The target was an autophagy-related protein from a flowering plant, possibly a single domain of it. Its binding site ran across strands, neighbouring helices and the loops between them.

Target sequence: MKQKLISFKDEFSFGERLAESRDIVAKYPDRVPVIVERFSRSDLPDMEKRKYLVPKDMSVGQFIHILSSRLHLTPGKALFVFVKNTLPQTASLMDSVYGSYKDEDGFLYMCYSSEKTFG

Starting minibinder, 80 residues: MKIKKILEKIIEMEELLAKLAEAIQNGGSSANEIFELFEKLLDILFEDDDDDEYNEYYKEFKKKIREQLNELIDEYLSWN

Predicted structure:
């Protein structure tokens, strides 16, 4: 299979991303649109899907647990999920993280890694 | 693990999966309610059952349940 790994922002224009996020937020008022991508230098597997529509009342910790399960991580394998180079509090609601960190295009961008620092 | 215990686990996993599917499709369930069902199912899927003569069938059944769980979570967290 000859597919390039292109980030969501590189694959779609700002206008396309903004139009999509506005449509999603209008249609699904109880959800937030999230893009989850692997840190390029991480040894973790790629996820099959990067686009998530996450309930506002889901905690960050619950969402991370679901992501960990989808990556088929064994117990003891670390999963760190970043927003703008910061580790959000696991007790925070996804609605709160979205409100604080959403991109100008209307999506919340999250990056996952096996390490606490990029380095 | 005795065959009776394996059959009870199979029934439990199928019941949890059905409850999870209903909760996701109803649209009225909270994230906490969905996550509780998700965790209960994961707990069974990760139980250590390696010493039983029926282990291979049970392992294959768990793999099928895991695939179905992933499909439900995709539905729950997707948009169209």
């Amino acid at each position: 299979m000859k597919q390039k790994l292109i980030s969501f922002k590189d694959e779609f224009s700002f206008g396309e991303r903004l139009a999509e996020s506005r449509d999603i937020v209008a249609k699904y008022p109880d959800r937030v649109p999230v893009i989850v991508e692997r840190f390029s230098r991480s040894d973790l597997p790629d996820m099959e899907k990067r686009k998530y529509l996450v309930p506002k009342d889901m905690s960050v910790g619950q969402f991370i647990h679901i992501l960990s399960s989808r990556l088929h991580l064994t117990p003891g394998k670390a999963l760190f999920v970043f927003v703008k180079n910061t580790l959000p509090q696991t007790a925070s609601l996804m609605d709160s993280v979205y409100g604080s960190y959403k991109d100008e295009d209307g999506f919340l961008y999250m990056c996952y890694s096996s390490e606490k620092t990029f380095g | 693990m005795k065959i009776k215990k394996i059959l009870e686990k199979i029934i439990e996993m199928e019941e949890l999966l059905a409850k999870l599917a209903e909760a996701i499709q109803n649209g009225g369930s909270s994230a906490n309610e969905i996550f509780e069902l998700f965790e209960k199912l994961l707990d069974i899927l990760f139980e250590d059952d390696d010493d039983d003569e029926y282990n291979e069938y049970y392992k294959e059944f768990k793999k099928k349940i895991r695939e179905q769980l992933n499909e439900l979570i995709d539905e729950y967290l997707s948009w169209n």

The binder's second helix lay along target residues Gln62 to Ser69, while its third helix and tail reached the target's Arg70 and the strand around Leu53. All structures were modelled, and all outcomes were predicted from those models rather than measured.

## Trial 1: Ala31Thr + Arg66Gln

Binder Ala31 touched target Asp57 and Met58, hydrogen-bonding to Asp57 through its backbone, and Arg66 bonded to the target's Ser69 backbone. Predicted binding was essentially unchanged, so the starting design stayed. Thr31 kept both partners, while Gln66 only grazed target Ser69 and His72.

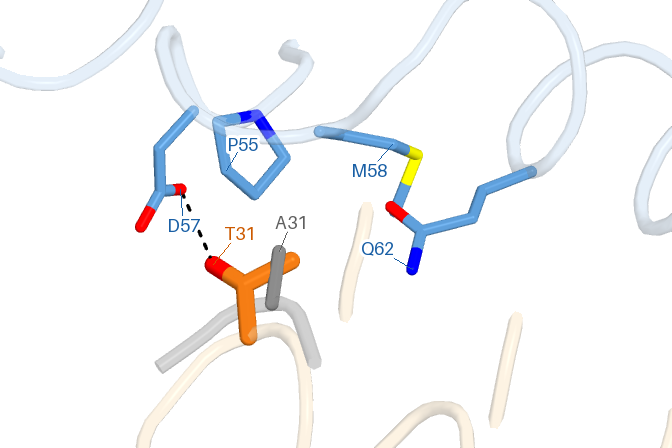
Ala31Thr near target Asp57 and Met58, with the old side chain gray, the new one orange and target residues blue. The close-ups each come from a single predicted structure, whose polar contacts are dashed; a bond that most other predictions lack is treated as absent in the text.

## Trial 2: Phe35Gln + Leu77Ile

Phe35 rested on target Gln62, His65 and Ile66; Leu77 touched target Tyr52 and paired backbones with Leu53. The variant was predicted to bind more weakly and was dropped. Ile77 added target Phe63, while Gln35 hydrogen-bonded to His65 but left Ile66. Lost hydrophobic cover may explain the result.

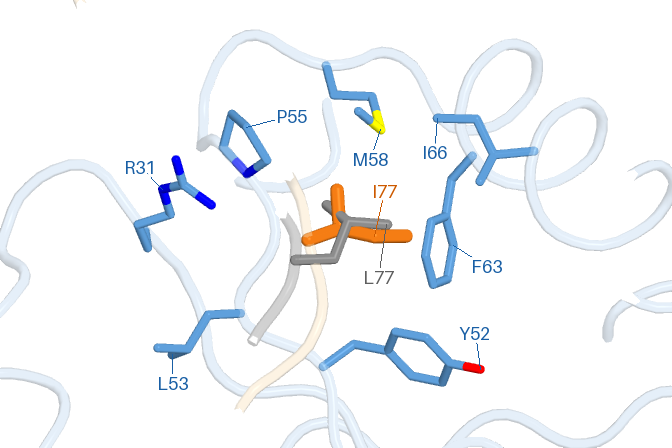
Leu77Ile among target Tyr52, Leu53 and Phe63.

## Trial 3: Phe46Ala + Asp48Glu + Arg66Gln

Of these binder residues, only Arg66 had a steady partner, target Ser69. The predicted effect was neutral, and nothing was kept. Gln66 leaned on target His72 and binder Leu42 met Ser69, perhaps offsetting the lost hydrogen bond.

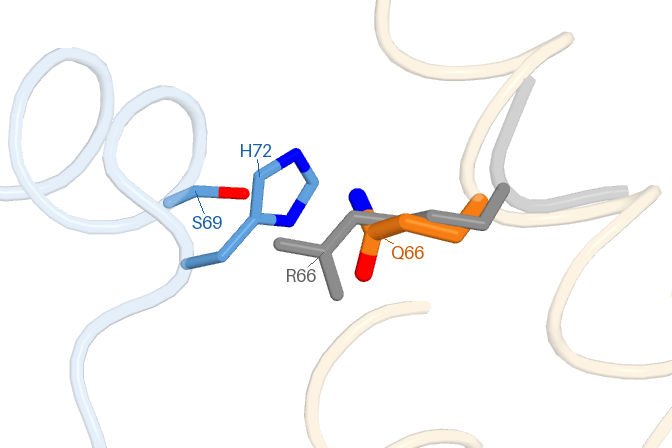
Arg66Gln beside target Ser69 and His72.

## Trial 4: Ala31Thr + Arg66Gln + Ser78Pro

The first trial's swaps, facing target Asp57, Met58 and Ser69, were joined by one at Ser78, which brushed target Lys49 and Leu53. The set was computed to be unfavorable and was discarded. Binder Ile73 and Leu77 gained packing, but Leu77 lost its backbone bond to Leu53, possibly because proline constrained the tail.

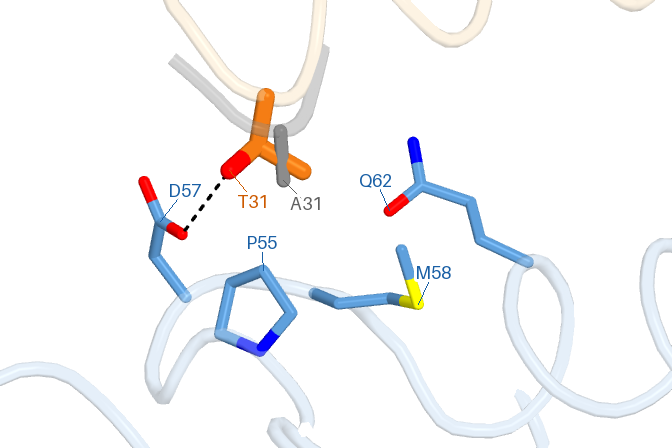
Ala31Thr with target Pro55, Asp57, Met58 and Gln62.

## Trial 5: Ser78Pro

Ser78, in light contact with target Lys49 and Leu53, was now changed alone. Predicted binding was weaker, so serine stayed. Pro78 pressed against target Lys49 and Tyr52, and the neighbouring backbone bond survived. Proline's cost therefore probably lay in its rigidity or missing amide hydrogen rather than in that bond alone.

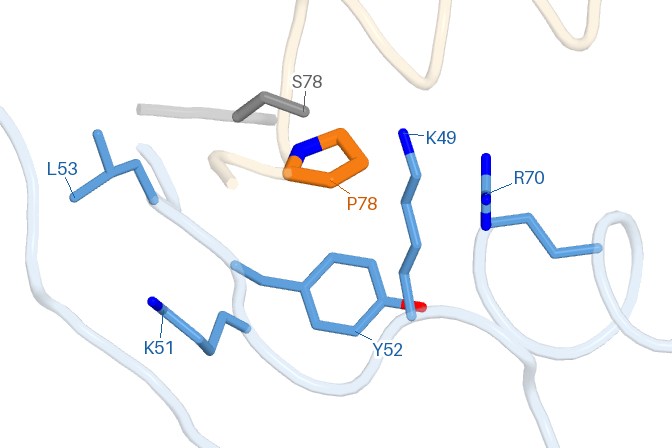
Ser78Pro near target Lys49, Lys51, Tyr52 and Leu53.

## Trial 6: Ala31Thr + Glu39Lys + Lys64Arg

Ala31 sat against target Asp57 and Met58, Glu39 touched target His65, and Lys64 had no lasting partner. This variant was predicted to bind better and became the best design so far. Thr31 hydrogen-bonded to Asp57, Lys39 largely withdrew from His65, and binder Leu42 reached target Ser69. These contacts did not reveal which swap mattered.

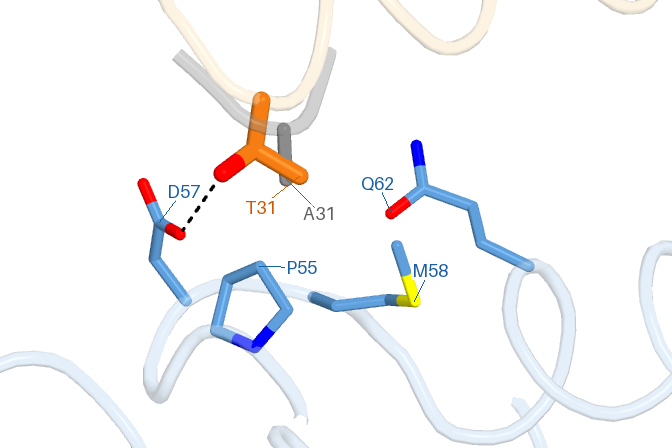
Ala31Thr facing target Asp57 and Met58.

## Trial 7: Lys39Gln + Asp74Trp + Trp79Thr

Lys39 grazed target His65, and Asp74 formed a salt bridge with target Arg70. Trp79 hydrogen-bonded to target Glu20 in a pocket that included Ile24, Leu53 and Phe107. Predicted binding was far weaker, and the swaps were rejected. Gln39 bonded to His65 and Trp74 found new packing, but the salt bridge vanished and Thr79 reached only Ile24 and Leu53. Both the underfilled pocket and the lost charge pair were plausible causes.

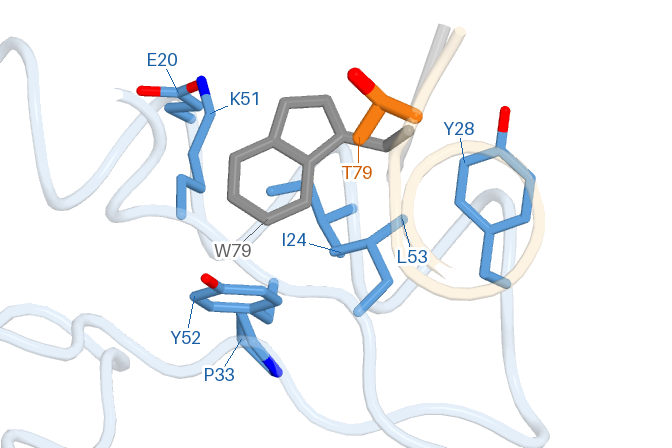
Trp79Thr among target Glu20, Ile24, Tyr52 and Leu53.

## Trial 8: Leu42Asn

Binder Leu42 lay against target His65 and Ser69. The predicted effect was positive, and the swap was carried forward. Asn42 hydrogen-bonded to Ser69, and binder Phe46 gained contact with target His72. An amide probably suited the polar serine better than a hydrocarbon did.

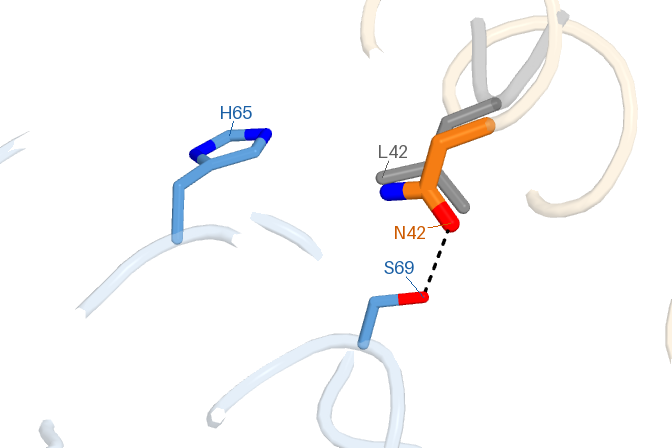
Leu42Asn beside target His65 and Ser69.

## Trial 9: Phe46Ala + Asn70Asp

Phe46 covered the target loop from His72 to Pro75, while Asn70 scarcely reached target Arg70. The pair was computed to be favorable and was adopted. Ala46 touched only Pro75, Asp70 formed a salt bridge with Arg70 and a hydrogen bond with His72, and binder Arg66 bonded to target Ser69. Charge pairing likely helped, and alanine may have made room, but their shares were not separated.

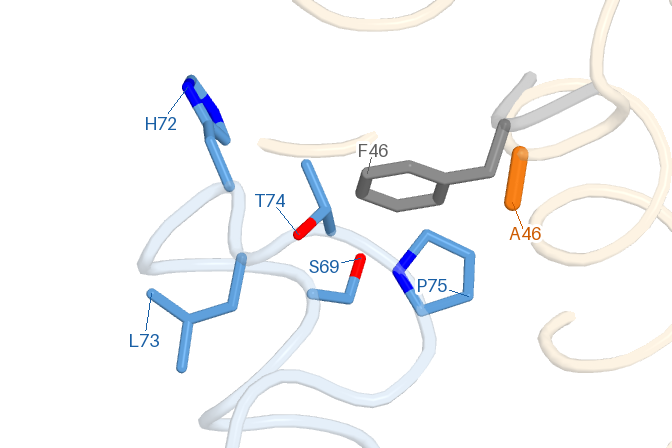
Phe46Ala against target His72, Leu73, Thr74 and Pro75.

## Trial 10: Arg66Asn + Ile73Tyr + Leu77Trp

Arg66 held target Ser69 and His72, while binder Ile73 and Leu77 both touched target Ile66. The variant was predicted to bind much worse and was set aside. Asn66 lost the Ser69 bonds. Both new rings found contacts, but binder Phe38 lost its hold on the target helix, suggesting that their bulk pushed the surfaces apart.

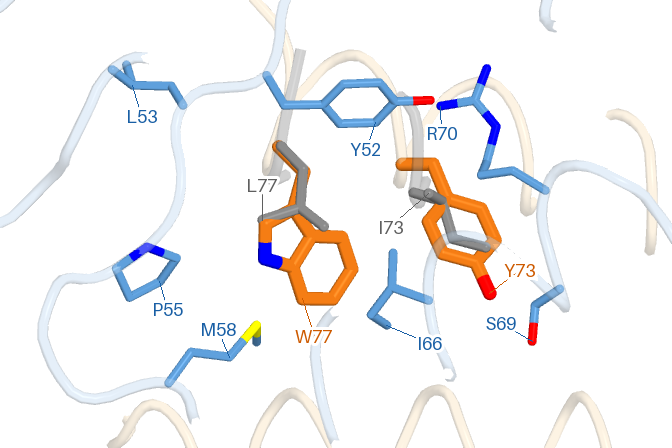
Leu77Trp and Ile73Tyr near target Tyr52, Met58, Ile66 and Arg70.

## Trial 11: Arg66Ala + Asp70Arg

Arg66 bonded to target Ser69, and Asp70 to target Arg70 and His72. The predicted effect was negative, leaving the best design so far in place. Ala66 made no lasting contact. The binder's new Arg70 bridged to target Glu48 but sat close to the target's own Arg70, so repulsion may have compounded the lost bonds.

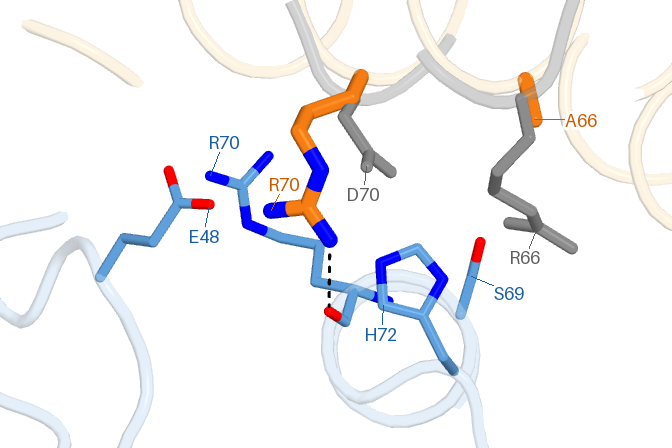
Asp70Arg and Arg66Ala with target Glu48, Ser69, Arg70 and His72.

## Trial 12: Glu12Lys + Phe38Tyr

Glu12 had no steady partner, whereas Phe38 rested on target His65, Ile66 and Ser69. Predicted binding stayed about level, and neither swap was retained. Tyr38 preserved that packing, and its added hydrogen bonds to His65 may only have repaid the cost of taking its hydroxyl out of water.

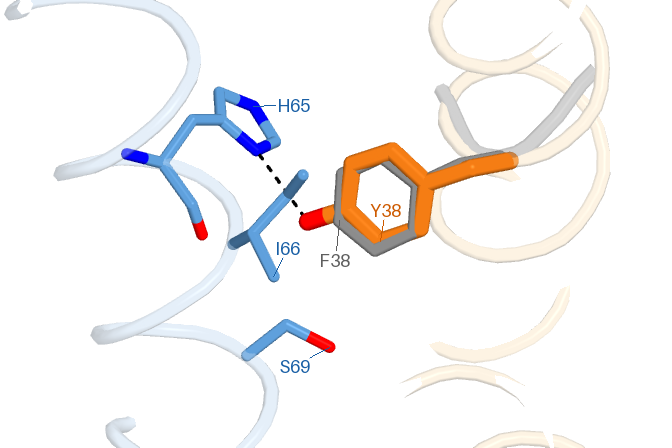
Phe38Tyr against target His65, Ile66 and Ser69.

## Trial 13: Phe38Trp + Asp74Glu

Phe38 covered the same patch, and Asp74 touched target Lys49 and paired with target Arg70. Predicted binding was weaker, so both originals stayed. Trp38 kept the ring's partners, and Glu74 bridged to Lys49 and Arg70, but binder Asp70 lost its own salt bridge. The longer acid may have competed for Arg70, or the larger ring shifted the fit.

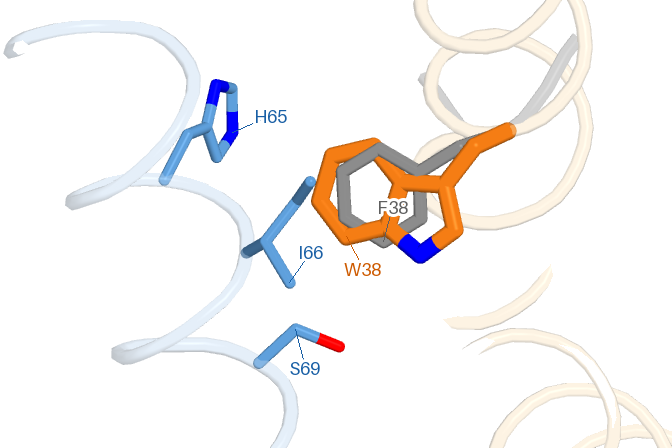
Phe38Trp beside target His65, Ile66 and Ser69.

## Trial 14: Asp70Glu

Binder Asp70 engaged target Arg70 and His72. Lengthening it was computed to be unfavorable, and aspartate remained. Glu70 kept only the His72 hydrogen bond, and binder Arg66 lost its bonds to target Ser69. With the charge unchanged, reach appeared to be what mattered.

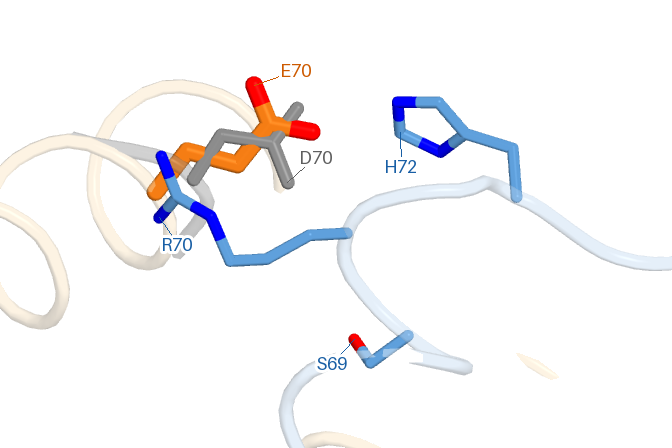
Asp70Glu near target Ser69, Arg70 and His72.

## Trial 15: Met1Pro + Asn42Ala

Met1 had no stable contact, and Asn42 hydrogen-bonded to target Ser69. This variant was predicted to bind worse and was dropped. Ala42 merely brushed Ser69, and binder Asp70 lost its salt bridge with target Arg70. Asparagine may have steadied this polar region, though its swap was not made alone.

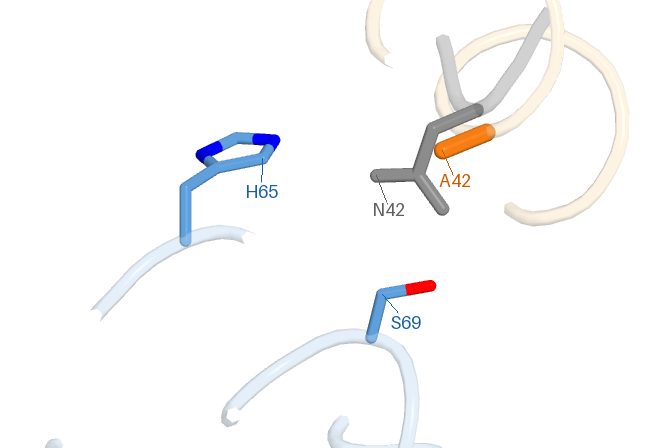
Asn42Ala next to target His65 and Ser69.

## Trial 16: Phe35Gln + Leu77Val

Phe35 lay over target Gln62, His65 and Ile66, and Leu77 over target Phe63 and Ile66. The swaps had a negative predicted effect and were not kept. Gln35 touched only Gln62, while Val77 kept the backbone bond but traded Phe63 for target Tyr52. As in trial 2, losing the ring was a likely cause, though position 77 changed both times.

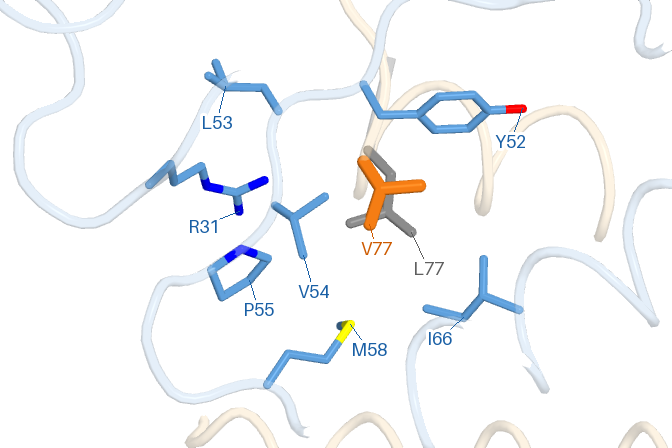
Leu77Val among target Tyr52, Leu53 and Ile66.

## Trial 17: Phe38Ser + Ser78Gly + Trp79Phe

Phe38 sat on target His65, Ile66 and Ser69, Ser78 bonded to the target's Lys51 backbone, and Trp79 filled its pocket. The variant was predicted to bind more weakly and was rejected. Ser38 lost steady contact, Gly78 only skimmed Lys51, and Phe79 missed target Glu20 and Phe107. Any of these losses could have contributed.

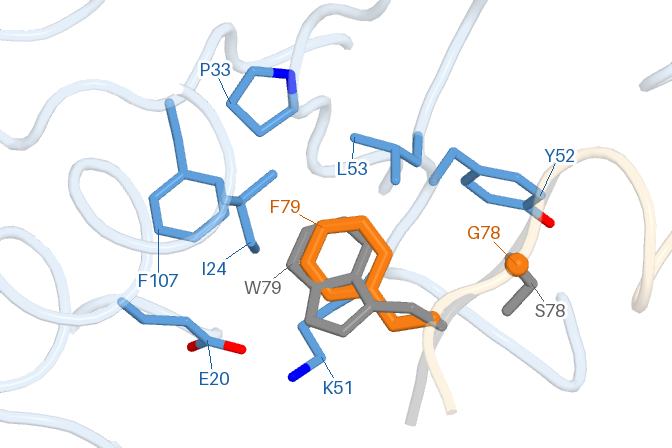
Trp79Phe and Ser78Gly with target Glu20, Ile24, Lys51, Leu53 and Phe107.

## The final design

The best design overall came from trial 9 and carried Ala31Thr + Glu39Lys + Leu42Asn + Phe46Ala + Lys64Arg + Asn70Asp. It was predicted to bind far more tightly than the start, with a confidently modelled interface.

Final sequence: MKIKKILEKIIEMEELLAKLAEAIQNGGSSTNEIFELFKKLNDILAEDDDDDEYNEYYKEFKKRIREQLDELIDEYLSWN

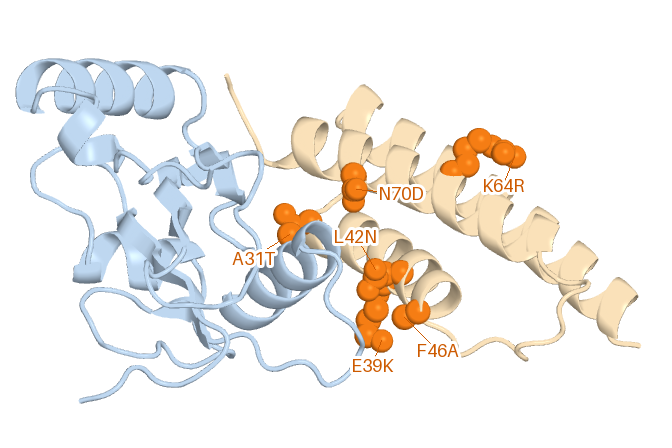
The final complex, with the target pale blue, the binder pale orange and side chains that differ from the start as orange spheres.

## What the target wants

The predictions favored a hydrophobic core with a closely fitted polar edge. The core used binder Phe35 and Phe38 over target Ile66, with tyrosine tolerated at 38, and aliphatic Ile73 and Leu77 alongside. Leu77 also paired backbones with target Leu53, and binder Trp79 filled the pocket by target Glu20 and Ile24. Support for these residues came from combined swaps.

At the edge, single swaps favored binder Asn42 facing target Ser69, and aspartate over glutamate at binder position 70, facing target Arg70 and His72. Binder Arg66 and Asp74 completed that network.

The predictions argued against proline at binder position 78 and, less directly, against arginine at 70, bulky rings at 73 and 77, and smaller side chains at 35, 38 and 79.